# Changing an antibody Fv against a Rhodobacterales lysozyme inhibitor domain

The target is a C-type lysozyme inhibitor domain-containing protein from Rhodobacterales.

Target sequence: MRFVSSIAITVALASAASADVSFSLGFDTEDMTIRTIEYECDEGQPFVVHYFTSESDVLALVPVDEDHRVFVNVVSASGARYVSGRYEWWTKGENVTLTDTIKEESLLQCTPKNE

Starting Fv, numbered sequentially along each chain: VH: EVQLLESGGGLVQPGGSLRLSCAASGFPIYQFQMMWVRQAPGKGLEWVSSIHMVGGSTFYADTVKGRFTISRDNSKNTLYLQMNSLRAEDTAVYYCARGLGITPEDSEYWGQGTLVTVSS VL: QSALTQPASVSGSPGQSITISCTGTSSDIGGTNDVSWYQQHPGKAPKLMIYDVSKRASGVSNRFSGSKSGNTASLTISGLQAEDEADYYCSSAIGDTGFVFGTGTKVTVL

All structures and outcomes here are computed, and none is measured.

## Trial 1: CDR-H2

On this prediction, VH H52F with VH M53S would weaken binding. In the starting design, VH His52 rests against target Val75 and hydrogen-bonds to the Ser76 backbone, while VH Met53 meets target Asn73. Phenylalanine cannot make that bond and serine is much shorter, but the variant's placement is too uncertain to establish a cause.

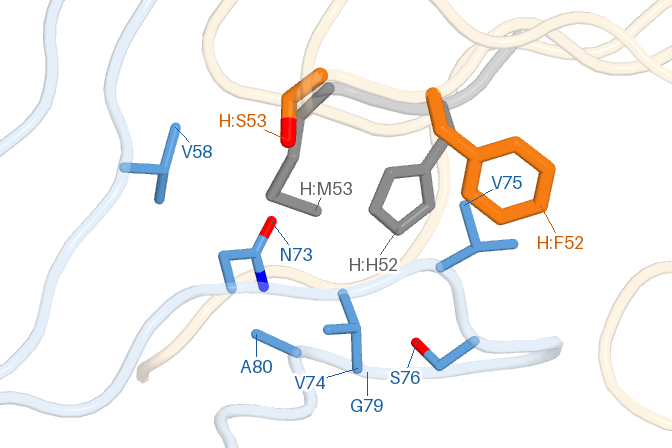
VH H52F and M53S near target Asn73, Val75 and Ser76, with old side chains gray, new ones orange and target residues blue. Here and below, any dashes link polar atoms that lie close in one sampled model; the text counts only contacts that most of the models share.

## Trial 2: CDR-H2 and CDR-H3

The VH F59Y, VH L100I mutant looks like a wash for predicted binding. Either ring at VH 59 covers target Val75. VH Leu100 only grazes target Gly79, whereas isoleucine leans on Lys92, and VH Gly101 gains a backbone bond to target Gly93. These additions bring no clear benefit, and the parent sequence stays.

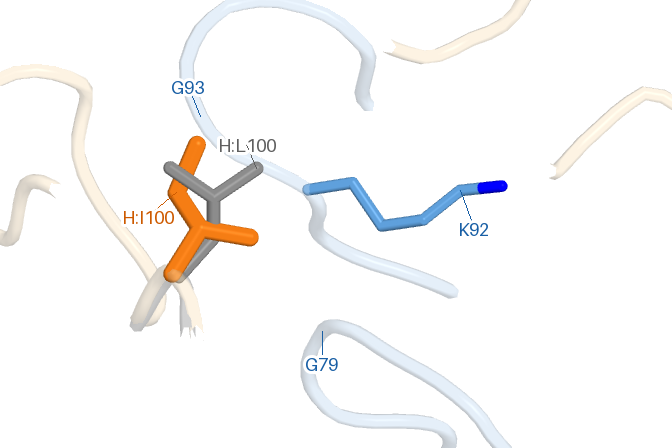
VH L100I beside target Gly79, Lys92 and Gly93.

## Trial 3: CDR-H3 and CDR-L2

Relative to the parent sequence, VH E105F with VL K55W is predicted to favor complex formation. VH Glu105 has no lasting contact, but phenylalanine lies against target Ile37, Pro112, Asn114 and Glu115. VL Trp55 keeps lysine's contact with target Asn95 and adds Glu94. The rings plausibly bury more surface, though their contributions cannot be separated. Both carry forward.

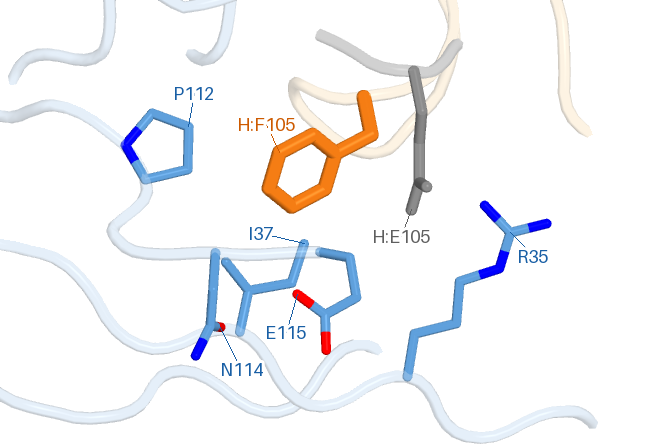
VH E105F with target Ile37, Pro112, Asn114 and Glu115.

## Trial 4: CDR-H1 and CDR-H3

Predicted binding after VH Y30F and VH L100Q: improved, tentatively. VH Phe30 keeps target Ser54 and Glu55 but loses tyrosine's contact with Thr53 and bond to the Asp31 backbone. VH Leu100 merely rests on target Lys92 and Gly93, while glutamine hydrogen-bonds to the Thr91 side chain and the Thr91 and Gly93 backbones. Its amide may suit these exposed polar groups. Both changes join the parent sequence.

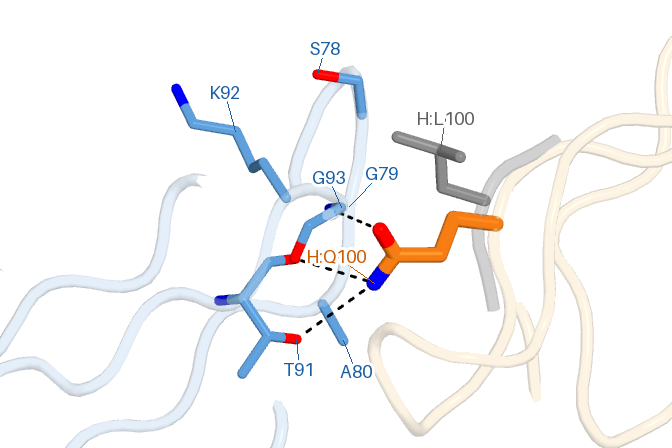
VH L100Q among target Gly79, Thr91, Lys92 and Gly93.

## Trial 5: CDR-H3 and the VL framework

The VH T103I, VL Y51M form is expected to grip the target less tightly. VH Ile103 retains threonine's packing against target Arg35, Ile37 and Tyr51 but has no hydroxyl to bond with Arg35. VL Met51 only brushes target Lys92 and Gly93, losing tyrosine's close fit and bond to the Glu94 backbone. Either loss could matter.

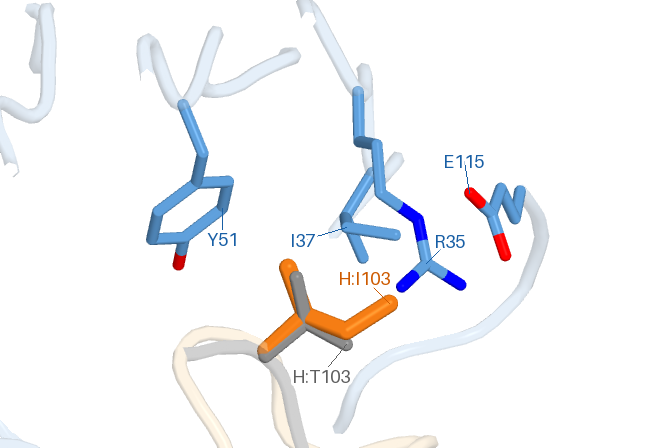
VH T103I facing target Arg35, Ile37 and Tyr51.

## Trial 6: CDR-H3 and CDR-L3

On this prediction, VH G99L with VL F99H would strengthen binding. VH Gly99 has no steady contact, and leucine just reaches target Ala77, which VL His99 covers as phenylalanine did. These contacts explain little. The benefit may be indirect, since VH Gln33 gains a bond to the target Ser76 backbone and VL Thr97 meets target Val75. Both changes are kept.

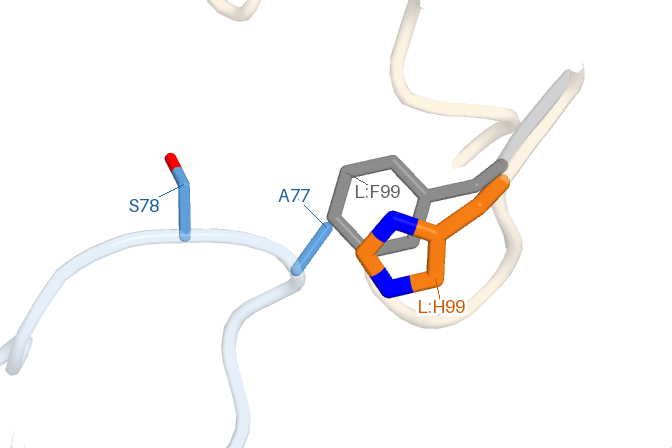
VL F99H beside target Ala77 and Ser78.

## Trial 7: CDR-H2 and CDR-H3

The VH M53S, VH F105Y mutant looks like a large step backward in predicted binding. VH Ser53 loses methionine's close contact with target Asn73. VH Tyr105 leaves phenylalanine's patch around target Ile37 and Pro112, only skimming Glu115, perhaps because the added hydroxyl fits poorly. VH Gln100 also loses its bond to the target Thr91 backbone.

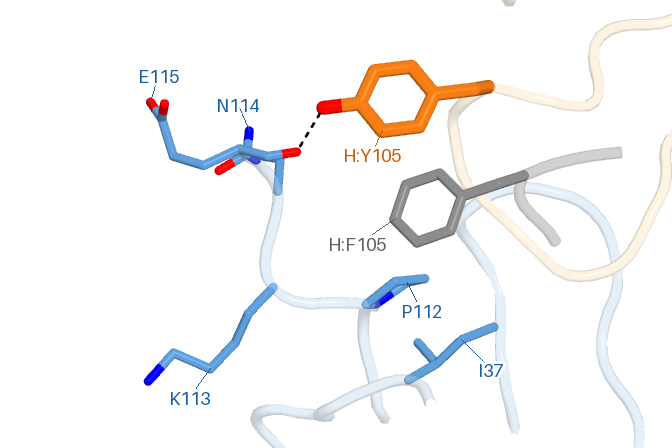
VH F105Y near target Ile37, Pro112 and Glu115.

## Trial 8: CDR-H3

Compared with the parent sequence, VH G101D with VH P104K seems to disfavor the modelled complex. VH 101 goes from grazing target Ala80 to a backbone bond with Gly93. VH Pro104 nestles among target Tyr39, Thr91, Gly93 and Pro112, whereas lysine meets only Glu94. A flexible, charged side chain is probably a poor substitute for that compact ring.

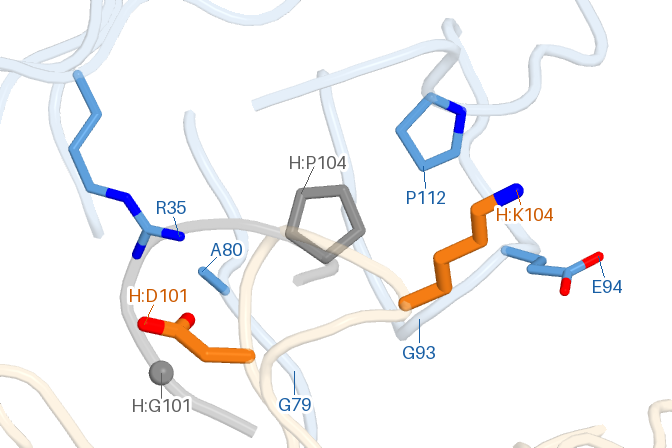
VH P104K and G101D near target Ala80, Gly93, Glu94 and Pro112, with the old binder laid onto the new pose.

## Trial 9: CDR-H3 and CDR-L3

Predicted binding after VH P104S and VL T97L: sharply reduced, tentatively. VH Ser104 hydrogen-bonds to target Glu94 but abandons all of proline's partners. VL Leu97 keeps threonine's contact with target Val75 and adds Ser76. The new contacts apparently cannot replace proline's snug fit.

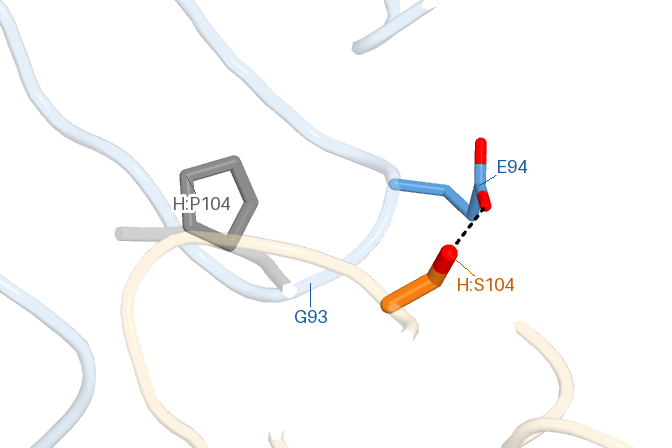
VH P104S near target Gly93 and Glu94, with the old binder laid onto the new pose.

## Trial 10: CDR-H3 and the VL framework

The VH P104G, VL Y51W form is predicted to grip the target far less tightly. VH Gly104 makes backbone bonds to target Thr91 and Gly93 but lacks proline's packing and may loosen the loop. VL Trp51 still covers target Lys92 and Gly93, without tyrosine's bond to the Glu94 backbone.

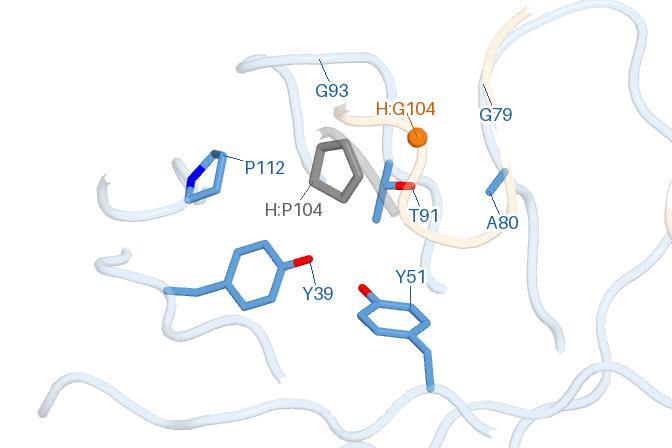
VH P104G among target Tyr39, Thr91, Gly93 and Pro112.

## Trial 11: CDR-H3

On this prediction, VH Q100H with VH F105E would weaken binding. VH His100 touches target Gly93 but makes none of glutamine's hydrogen bonds. Restoring glutamate at VH 105 vacates the target's Ile37 and Pro112 patch. The result fits the interpretations of trials 3 and 4 without isolating either position.

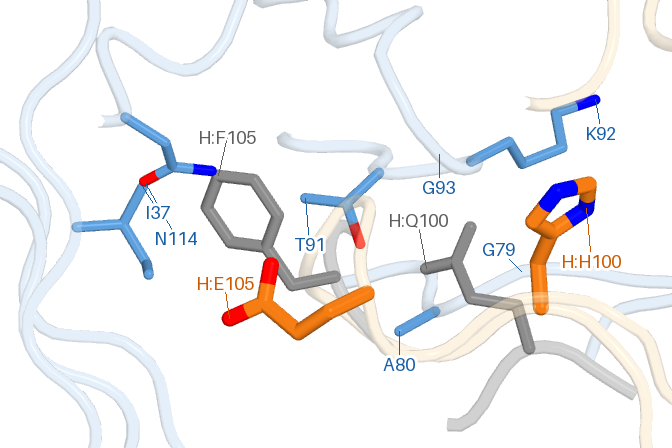
VH Q100H and F105E with target Ile37, Thr91, Gly93 and Asn114.

## Trial 12: CDR-H2

The VH H52Y, VH M53S mutant looks like a major setback for predicted binding. VH Tyr52 spreads across target Asn73, Val74 and Val75, trading histidine's Ser76 backbone bond for one to Val74. VH Ser53 again falls short of methionine's packing on target Asn73. Every variant containing VH M53S fares worse, which casts suspicion on it, although it never appears alone.

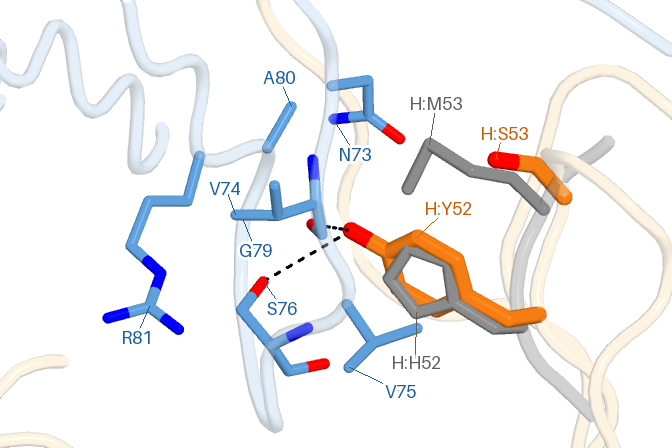
VH H52Y and M53S along target Asn73, Val74, Val75 and Ser76.

## Trial 13: CDR-H3

Relative to the parent sequence, VH L99I with VH Q100K is expected to strongly disfavor complex formation. VH Ile99 loses leucine's faint touch on target Ala77. VH Lys100 forfeits glutamine's bonds to target Thr91 and Gly93. Unlike an amide, lysine cannot accept hydrogen bonds, and its charge may be unwelcome beside target Lys92.

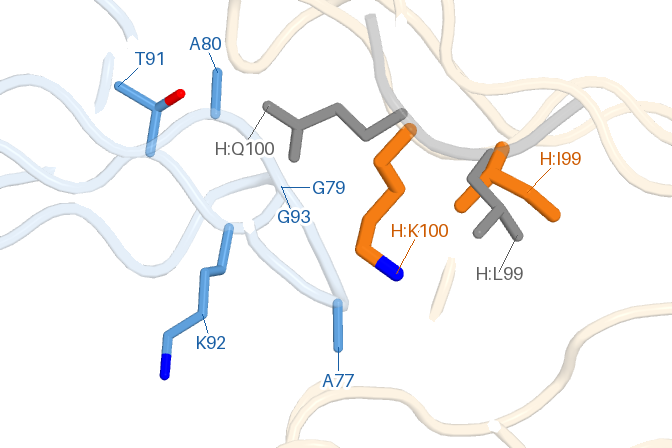
VH Q100K and L99I near target Ala77, Thr91, Lys92 and Gly93.

## Trial 14: CDR-H3

Predicted binding after VH T103Q and VH P104G: reduced, tentatively. VH Gln103 preserves threonine's bond to target Arg35 but loses Ile37. VH Gly104 makes only glancing contacts where proline fits closely. VH Gln100 also loses its bonds to target Thr91, suggesting that the disturbance spreads along the loop.

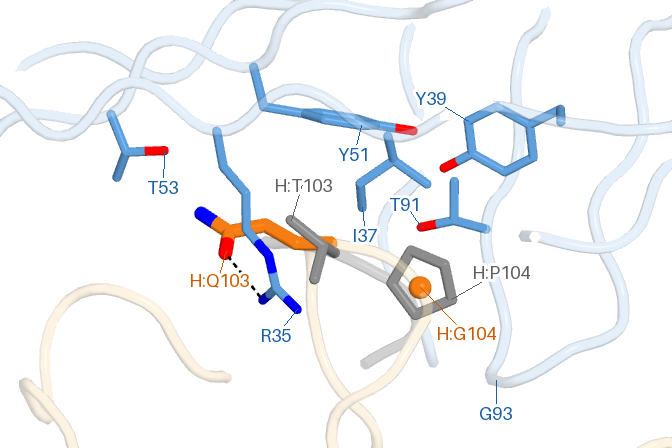
VH T103Q and P104G with target Arg35, Ile37, Tyr39 and Thr91.

## Trial 15: CDR-H3

The VH L99I, VH P104M form is modelled to grip the target less tightly. VH Ile99 settles on target Ser78 instead of brushing Ala77. VH Met104 keeps target Pro112 and adds Glu94, but loses Tyr39, Thr91 and Gly93. Since even a nonpolar replacement falls short, proline's shape and rigidity may be what counts.

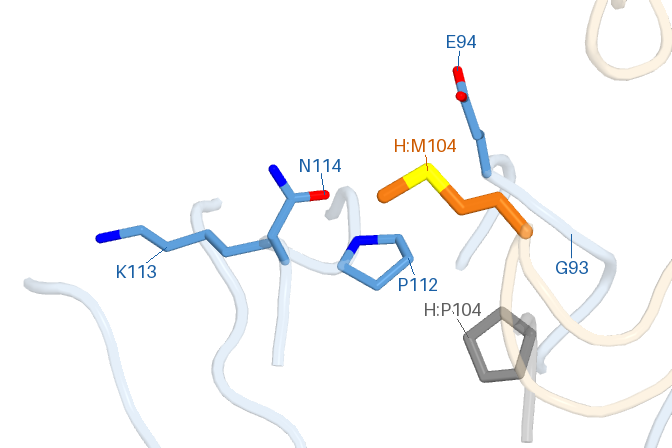
VH P104M near target Gly93, Glu94 and Pro112, with the old binder laid onto the new pose.

## Trial 16: CDR-H3 and CDR-L2

On this prediction, VH I102T with VL W55A would leave binding about the same. VH Thr102 trades isoleucine's packing on target Tyr51 for a hydrogen bond to Thr53, keeping the Val58 contact and backbone bond to Tyr82. VL Ala55 loses tryptophan's contact with target Glu94 and scarcely reaches Asn95. The tryptophan may be dispensable, or the changes may offset each other. The parent sequence stays.

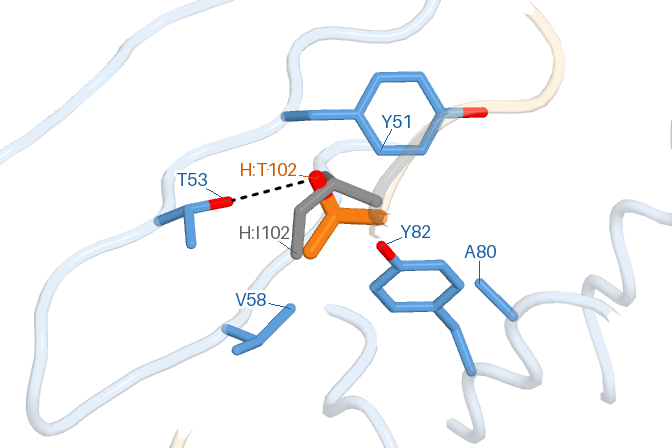
VH I102T among target Tyr51, Thr53, Val58 and Tyr82.

## What the target favors

The best design comes from trial 6 and carries VH Y30F, G99L, L100Q and E105F with VL K55W and F99H. It is predicted to bind far better than the start, with a confidently modelled interface.

Final sequence: VH: EVQLLESGGGLVQPGGSLRLSCAASGFPIFQFQMMWVRQAPGKGLEWVSSIHMVGGSTFYADTVKGRFTISRDNSKNTLYLQMNSLRAEDTAVYYCARLQGITPFDSEYWGQGTLVTVSS VL: QSALTQPASVSGSPGQSITISCTGTSSDIGGTNDVSWYQQHPGKAPKLMIYDVSWRASGVSNRFSGSKSGNTASLTISGLQAEDEADYYCSSAIGDTGHVFGTGTKVTVL

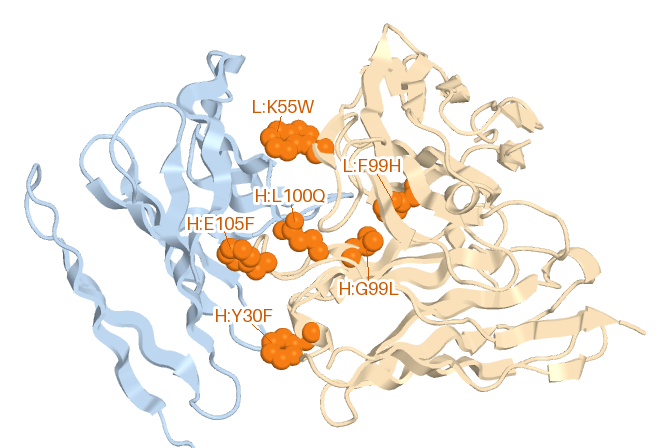
The final complex, with the target pale blue, the binder pale orange and side chains that differ from the start as orange spheres.

Because changes come in pairs, individual preferences remain inferences. The predictions favor a CDR-H3 that alternates polar bonding with close packing: glutamine at VH 100 for target Thr91 and Gly93, threonine at VH 103 for target Arg35 and Ile37, rigid proline at VH 104 against target Tyr39 and Pro112, and phenylalanine at VH 105 over target Ile37 and Pro112.

Around that loop, they favor keeping VH His52 and Met53 along target Asn73 to Ser76, and VL Tyr51 for its bond to the target Glu94 backbone. Untested salt bridges join VH Asp106 to target Arg35, VL Asp34 and Asp52 to target Lys92, and VL Asp96 to target Arg81. VH 59, VH 102 and VL 55 appear more tolerant.

The predictions argue against replacing VH Pro104, shrinking VH Met53 to serine, placing histidine or lysine at VH 100, placing tyrosine or glutamate at VH 105, or giving up the hydrogen bonds of VH Thr103 and VL Tyr51.